# Minibinder design against a Knr4/Smi1-like domain-containing protein

The target is a Knr4/Smi1-like domain-containing protein from Bacilli.

Target sequence: MEYKNTIITPLPDEQLLNEEEKIWRVSLPASAKEFFKQYSGLIPKKNIFSGKLPQDQERIIERFLCILHDTQNHTLGMYDIDVILTQLDERLLYSEDILGVELLPVAALFGGDFVCLDYSQRRENPSVCIWHHESSYELNPFTTFITDTFEDFLGMLYSEDDTANS

Starting binder: MGFMQRFILELFELAKEKGVSVKELTKRIFKKLKEEASEEQFEMILEVAKNFDPETFEELAKFLLEASRKNPYLRKVVGRAMLKVEEEIE

A model of the two together, with the target as the first chain:
């Protein structure tokens, strides 16, 4: 049995999100906060996107990551953002001279890449990018741009049914 | 992990501003670590602590970094403990 729109509970509340912002030294967009409060860990039905350039390939979201208070005894805790940050470590950082999180993973793509909020230029109003695991090394991440905002990223997602009708 | 390093440095600057000694800061941090951690997690924290002598800010920083860097279970606990200590000091 498989659930395509399954979220990961418990959902974060505003207090947990504010705590994570302080720890990560970032400001999350309102759209991201609202998304995680409702859909933390979502396996989305609209799970396909392509970049805006003609050469961009379609990518498929495995699931959005989650924000949990306690990950150790959670069966899906491996999808927690802080767990992913710890596992990827310096492969998400451009230098050791940092102000906080630079690339914040928010969705796992099939194949091992991640969709990230890109804070490398500013601590608020991040763009959205793909972090490419095979081309990224410690202190040398490789990313490709997707959208200017998380809201725009959510708005570009479509389902297999949409492509099957074209 | 670089962003934890930034958080640690900011906490230490606040402690210095408020006249909190490294000894007092260490006590507050371990108290919060014990409150935030499960028994198993706290035992892991104590095992990491054996490799450091947190009587200087440099040694305390090394301990906090090691506890949070390679162990995803401890990272959240360390981050929350530091946040709670920061809130107490303010």
């Amino acid at each position: 049995m498989e659930y395509k729109n399954t979220i990961i509970t418990p959902l974060p509340d505003e207090q947990l999100l504010n705590e994570e912002e302080k720890i990560w030294r970032v400001s999350l967009p309102a759209s991201a906060k609202e998304f995680f409060k409702q859909y933390s860990g979502l396996i989305p039905k609209k799970n396909i996107f392509s970049g805006k350039l003609p050469q961009d390939q379609e990518r498929i979201i495995e699931r959005f990551l989650c924000i949990l208070h306690d990950t150790q005894n959670h069966t899906l805790g491996m999808y927690d953002i802080d767990v992913i940050l710890t596992q990827l470590d310096e492969r998400l950082l451009y230098s050791e001279d940092i102000l906080g999180v630079e690339l914040l993973p928010v969705a796992a793509l099939f194949g091992g890449d991640f969709v990230c909020l890109d804070y490398s230029q500013r601590r608020e109003n991040p763009s959205v990018c793909i972090w490419h695991h095979e081309s990224s090394y410690e202190l040398n991440p490789f990313t490709t741009f997707i959208t200017d905002t998380f809201e725009d990223f959510l708005g570009m997602l479509y389902s297999e049914d949409d492509t099957a009708n074209s | 992990m670089g962003f934890m390093q930034r958080f640690i440095l900011e906490l230490f600057e606040l402690a210095k501003e408020k006249g909190v000694s490294v000894k007092e800061l260490t006590k507050r941090i371990f108290k919060k670590l014990k409150e935030e951690a499960s028994e198993e997690q706290f035992e892991m924290i104590l095992e990491v602590a054996k490799n450091f002598d947190p009587e200087t800010f440099e040694e305390l920083a090394k301990f906090l970094l090691e506890a949070s860097r390679k162990n995803p279970y401890l990272r959240k606990v360390v981050g929350r403990a530091m946040l709670k200590v920061e809130e107490e000091i303010e």

All structures and binding outcomes here are computational estimates, and none has been measured.

## Round 1: F3L+R80K

F3L+R80K falls far behind the starting design, the initial reference, in the prediction. In the reference, binder F3 in helix 1 rests against target G100 and V101. Binder R80 in helix 5 forms a salt bridge with target E19 and lies against target H69, hydrogen-bonding to its backbone. The variant cannot be placed reliably. Losing either the aromatic ring or arginine's branched, charged tip could be responsible.

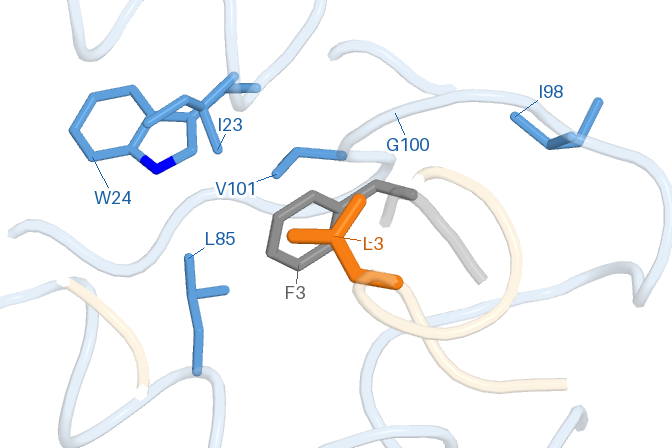
F3L, with the old side chain in gray, the new one in orange, and target residues including W24, G100 and V101 in blue. The close-ups each come from a single predicted structure, whose polar contacts are dashed; some don't hold up in repeat predictions, and the text doesn't count them.

## Round 2: F7Q

F7Q comes out about level with the reference. Binder F7 in helix 1 lies against target I23 and R25, which glutamine only grazes. Elsewhere, binder R6 gains a salt bridge to target D97, while binder R75 loses one to target D82. These shifts may offset one another, and the ring seems dispensable in this background. The reference keeps F7.

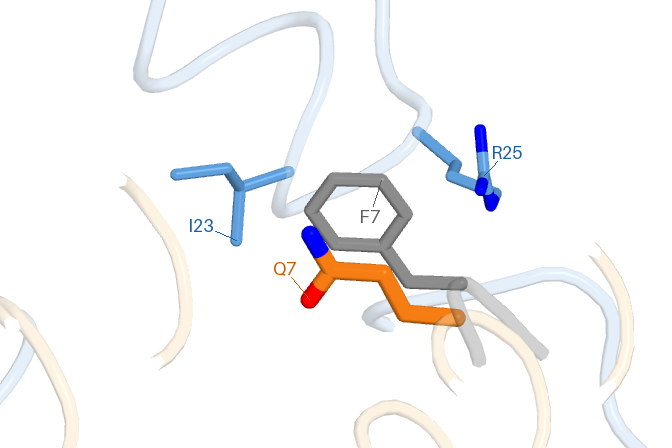
F7Q beside target I23 and R25.

## Round 3: L83F

L83F is strongly disfavored by the calculation. Binder L83 in helix 5 sits against target E19 and K22, probably using the hydrocarbon stems of these charged side chains. Phenylalanine yields no trustworthy model of the complex. A larger, rigid ring may fit poorly against this target helix.

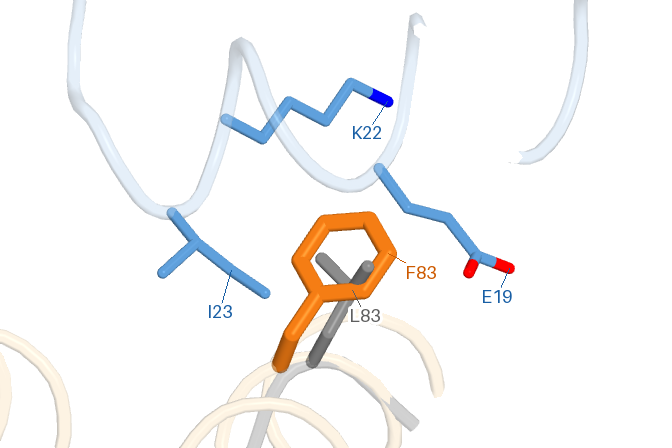
L83F with target E19, K22 and I23.

## Round 4: E40I+R80M

E40I+R80M underperforms in silico. Binder E40 in helix 3 hydrogen-bonds to target Q72 in the reference, and binder R80 engages target E19 and H69. Both replacements are nonpolar and ill suited to those polar interactions. The variant's placement is uncertain, and the effects of the two changes cannot be separated.

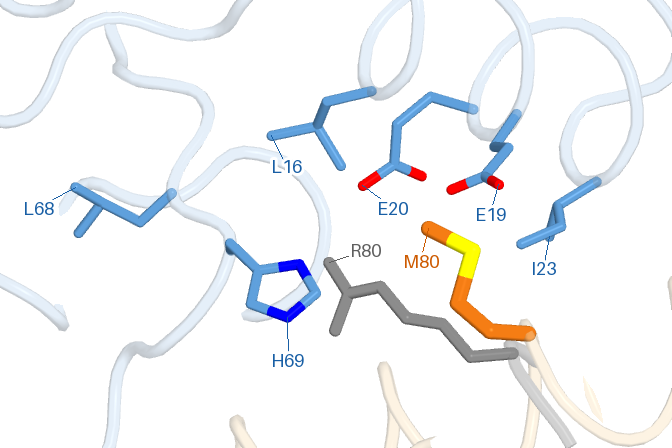
R80M near target E19, E20 and H69.

## Round 5: R80Q

With R80Q, the binder comes out behind in the prediction. Glutamine can donate hydrogen bonds, but it is shorter than arginine and has no charge to pair with target E19. No dependable arrangement emerges, so a need for arginine's reach and chemistry is an inference from the reference contacts.

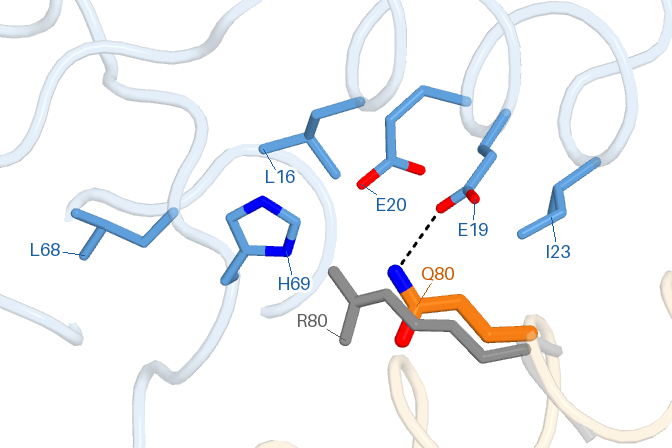
R80Q among target E19, E20, L68 and H69.

## Round 6: F3Y+Y73N

F3Y+Y73N outperforms the reference in silico by a wide margin. Binder Y3 keeps the contacts with target G100 and V101, adds target W24 and L85, and hydrogen-bonds to target D82. Tyrosine plausibly suits a nonpolar patch with a polar edge.

In helix 5, binder Y73 simply leans on target Q72. Its replacement, N73, nestles against target T71 and Q72, hydrogen-bonding to both backbones and to the T71 side chain. Either change could contribute, and both are carried forward in the new reference.

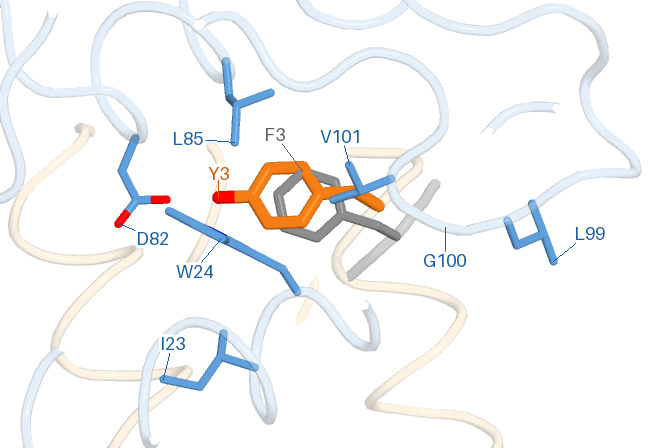
F3Y with target W24, D82, L85, G100 and V101.

## Round 7: E10F+L83F

E10F+L83F comes out far behind in the prediction. Binder E10 in helix 1 forms a salt bridge with target R25, whereas F10 lies against target L99. Binder L83 spans target E19, K22 and I23 in this reference, but F83 retains only K22. The result agrees with L83F alone in round 3, although the lost salt bridge may add to the cost.

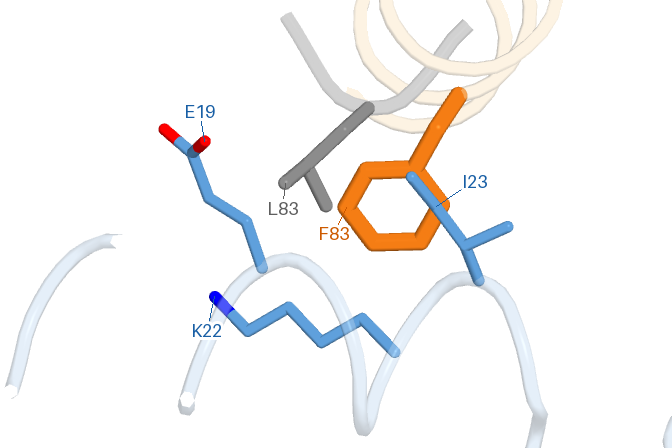
L83F alongside target E19, K22 and I23.

## Round 8: R80H

R80H is heavily disfavored by the calculation. Histidine hydrogen-bonds to target E19 and E20 and touches target I23, but gives up arginine's hold on target H69. Binder Q5 and R6 also lose interactions with target L99. A short, mostly neutral ring apparently cannot replace arginine, even when it finds new partners.

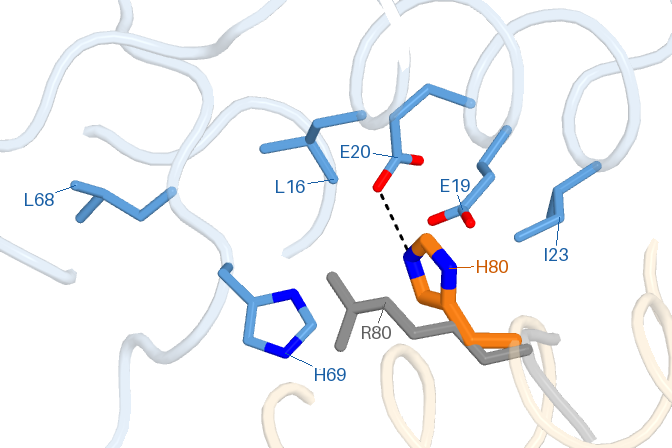
R80H with target E19, E20, I23 and H69.

## Round 9: K76Q+E86K

K76Q+E86K underperforms severely in silico. Binder K76 in helix 5 forms salt bridges with target E20, D80 and D82. Glutamine still hydrogen-bonds within that site, but brings no charge to balance the acidic cluster. Farther along the helix, binder E86 pairs with target R25, while K86 has no stable partner. Each change removes a charge attraction, so both may contribute.

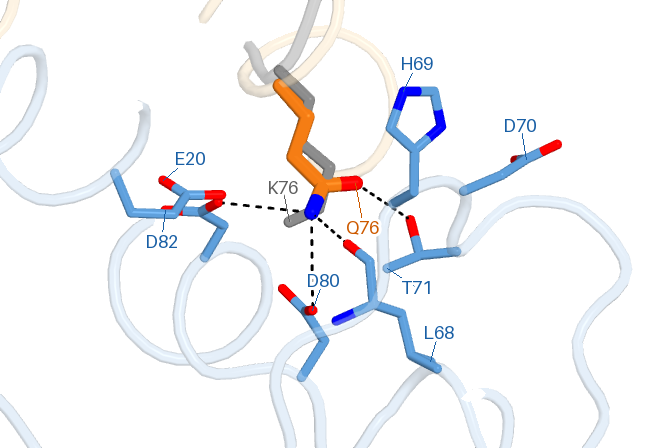
K76Q among target E20, T71, D80 and D82.

## Round 10: E10M

E10M leaves the binder behind the reference in the prediction. Like phenylalanine in round 7, methionine trades the salt bridge with target R25 for contact with target L99. Binder R6 also loses its contact with target R25. The charge pair seems more useful here than added nonpolar surface.

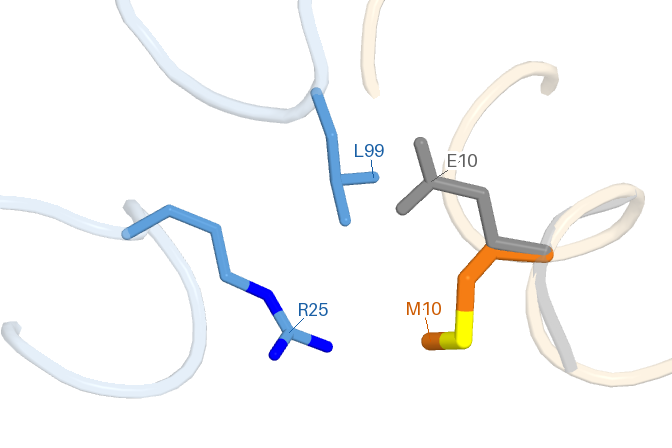
E10M near target R25 and L99, with the old binder superimposed on the new pose.

## Round 11: R80L

R80L is sharply disfavored by the calculation. Leucine's side chain cannot reproduce the hydrogen bond to the backbone of target H69, and the binder finds no convincing position. Together with the other replacements at binder position 80, this suggests a need for a long, positively charged hydrogen-bond donor.

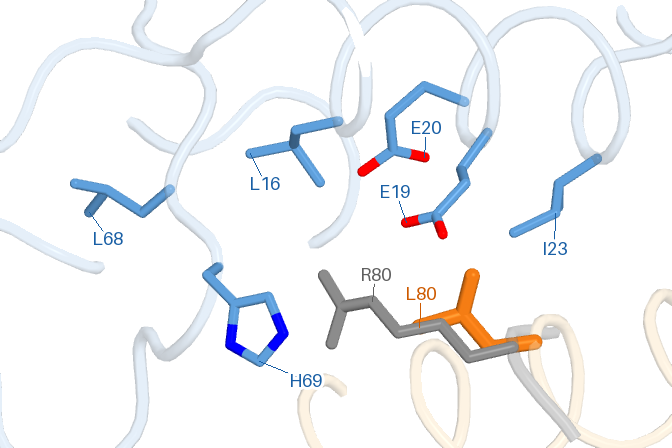
R80L beside target E19, E20, I23 and H69.

## Round 12: M44E

With M44E, the binder comes out ahead in the prediction. Neither methionine nor glutamate at this helix 3 position makes lasting contact with the target. The differences appear in helix 1: binder Y3 adds target I23, while binder Q5 packing and an R6 hydrogen bond shift from target L99 to I98. Binder R6 is also no longer near the like-charged target R123.

An indirect effect is plausible, but the contacts do not show how E44 causes it. The reference now carries F3Y+M44E+Y73N.

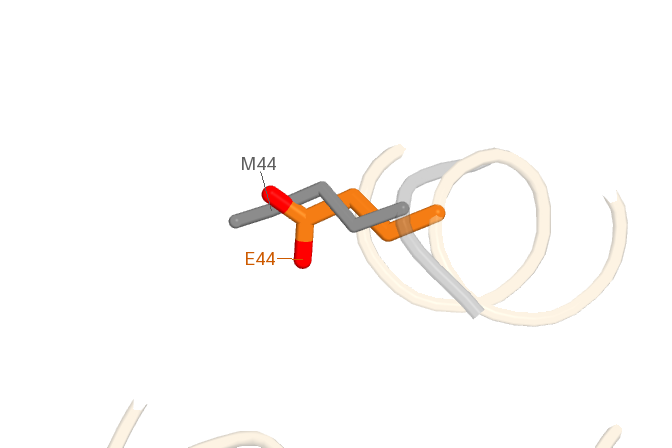
M44E, with no target residue near enough to be drawn.

## Round 13: F7Q+L9D

F7Q+L9D greatly underperforms the reference in silico. Binder F7 covers target I23 and R25, binder L9 has no consistent target partner, and the variant cannot be positioned with confidence. Aspartate may destabilize helix 1 or its packing within the binder. F7Q alone is neutral in round 2, which casts suspicion on L9D, but the background differs and L9D is not tested alone.

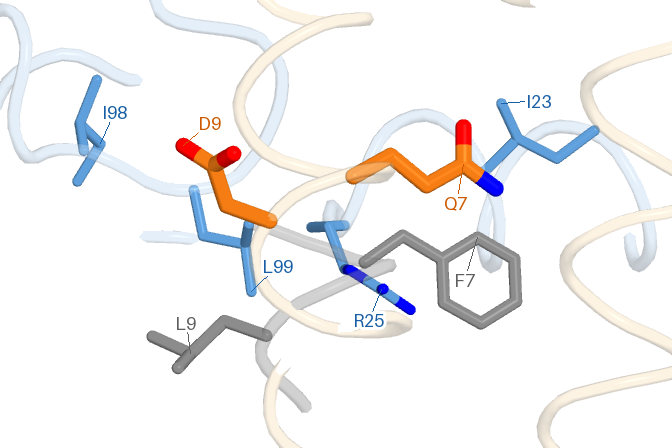
F7Q+L9D with target I23, R25, I98 and L99.

## Round 14: M1K

M1K puts the binder far behind in the prediction. At the binder's N-terminus, M1 makes a backbone hydrogen bond to target D89, whereas K1 merely brushes target E90. Binder Y3 also loses target I23 and W24, and binder R6 loses target R25. The cost may come from unsettling the neighboring helix.

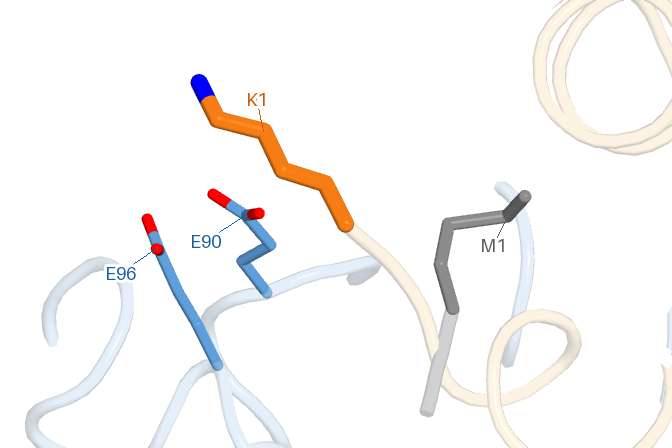
M1K near target E90 and E96, with the old binder overlaid on the new pose.

## Round 15: Y3F+K84R

Y3F+K84R is strongly disfavored by the calculation. Binder F3 keeps most of tyrosine's neighbors but loses target I23. In helix 5, binder K84 has no persistent contact, and R84 gains a salt bridge with target E19. Meanwhile, binder M1 and R6 lose their hydrogen bonds to target D89 and I98, respectively. The new bridge evidently does not compensate, though this pair alone cannot show which change is costly.

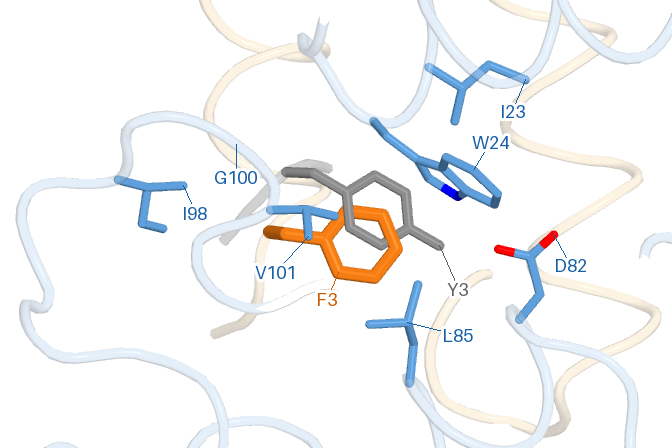
Y3F among target I23, W24, L85, G100 and V101.

## Round 16: K84R

K84R alone underperforms in silico, less severely than the preceding pair. The salt bridge to target E19 appears again, but binder M1 loses target D89, binder Y3 loses target I23, and binder Q5 loses target I98. A gain on helix 5 may come at the expense of how helix 1 sits.

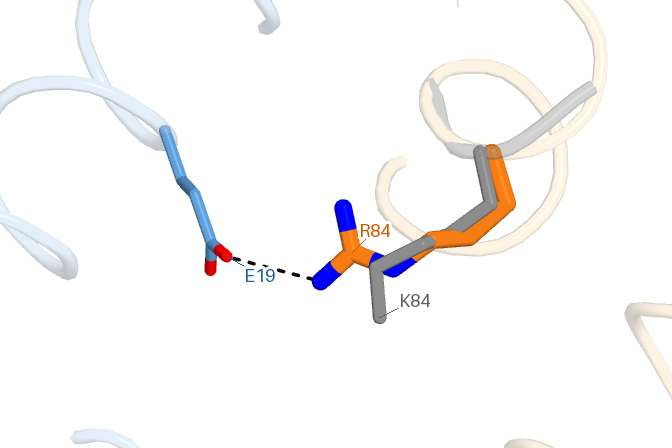
K84R beside target E19.

## Round 17: M1K+G2S

M1K+G2S comes out behind in the prediction. In place of the bond to target D89, binder K1 hydrogen-bonds to target E90 and S95 and rests against target I98 and L139. Binder position 2 only skims the target as either glycine or serine. Binder Y3, Q5 and R6 all lose contacts. The setback is smaller than with M1K alone, so serine may partly accommodate the lysine.

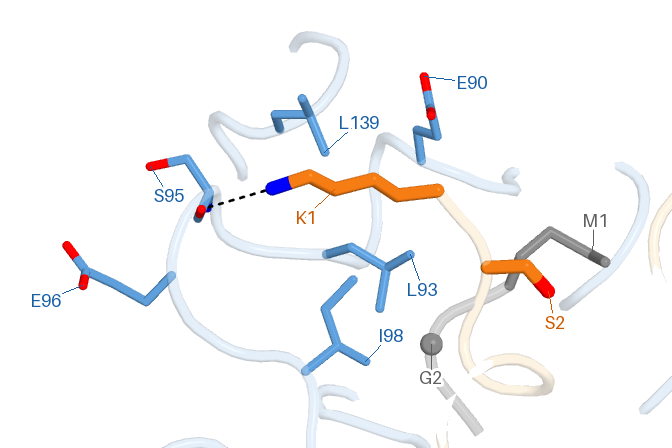
M1K+G2S near target E90, L93, S95, I98 and L139, with the old binder aligned to the new pose.

## Round 18: Y3F

Y3F on its own underperforms in silico by a large margin. Without the hydroxyl, the ring keeps target I23, W24 and G100 but loses L85 and V101. Binder M1, Q5 and R6 lose contacts too. This isolates a preference for tyrosine and supports a role for F3Y in round 6. The hydrogen bond to target D82 is not seen in the current reference, so the hydroxyl may help mainly by positioning the ring.

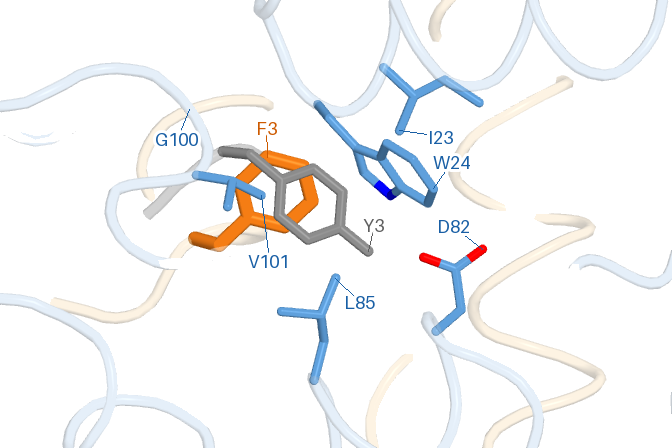
Y3F with target I23, W24, D82, L85, G100 and V101.

## Final design

The best design carries F3Y+M44E+Y73N and comes out far ahead of the start, with a confidently predicted interface.

Final binder: MGYMQRFILELFELAKEKGVSVKELTKRIFKKLKEEASEEQFEEILEVAKNFDPETFEELAKFLLEASRKNPNLRKVVGRAMLKVEEEIE

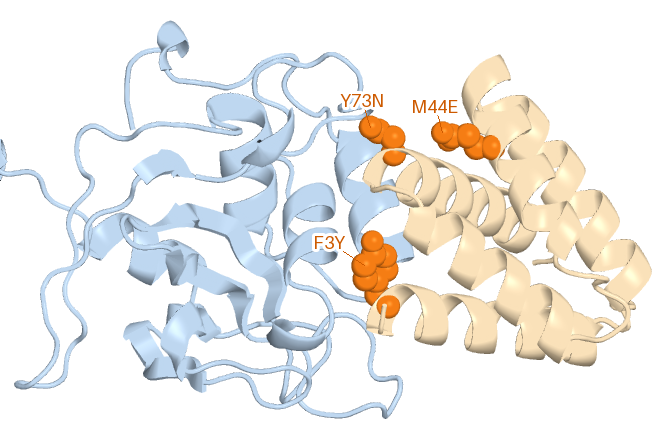
The final complex, with the target in pale blue, the binder in pale orange, and side chains that differ from the start as orange spheres.

## What the predictions favor

Binder helices 1 and 5 carry the modelled interface. On helix 1, the predictions favor tyrosine at position 3, set against target I23, W24, L85, G100 and V101, and glutamate at position 10, paired with target R25. Binder Q5 and R6 lie along the target loop around I98, and methionine is preferred to lysine at the binder's N-terminus. Binder position 7 tolerates glutamine in the starting background.

On helix 5, the calculation favors arginine at position 80, reaching target E20 and H69, and leucine at position 83, against target E19, K22 and I23. The best design also has binder N73 hydrogen-bonding to target T71, binder K76 between target D80 and D82, and binder E86 facing target R25, although these positions are tested only in paired changes. Away from the interface, glutamate is favored over methionine at binder position 44.

The predictions argue against replacing binder R80, putting phenylalanine at position 3 or 83, or removing the charges that complement target R25, D80 and D82. They also disfavor changes such as M1K and K84R, which can add local contacts while helix 1 loses established ones.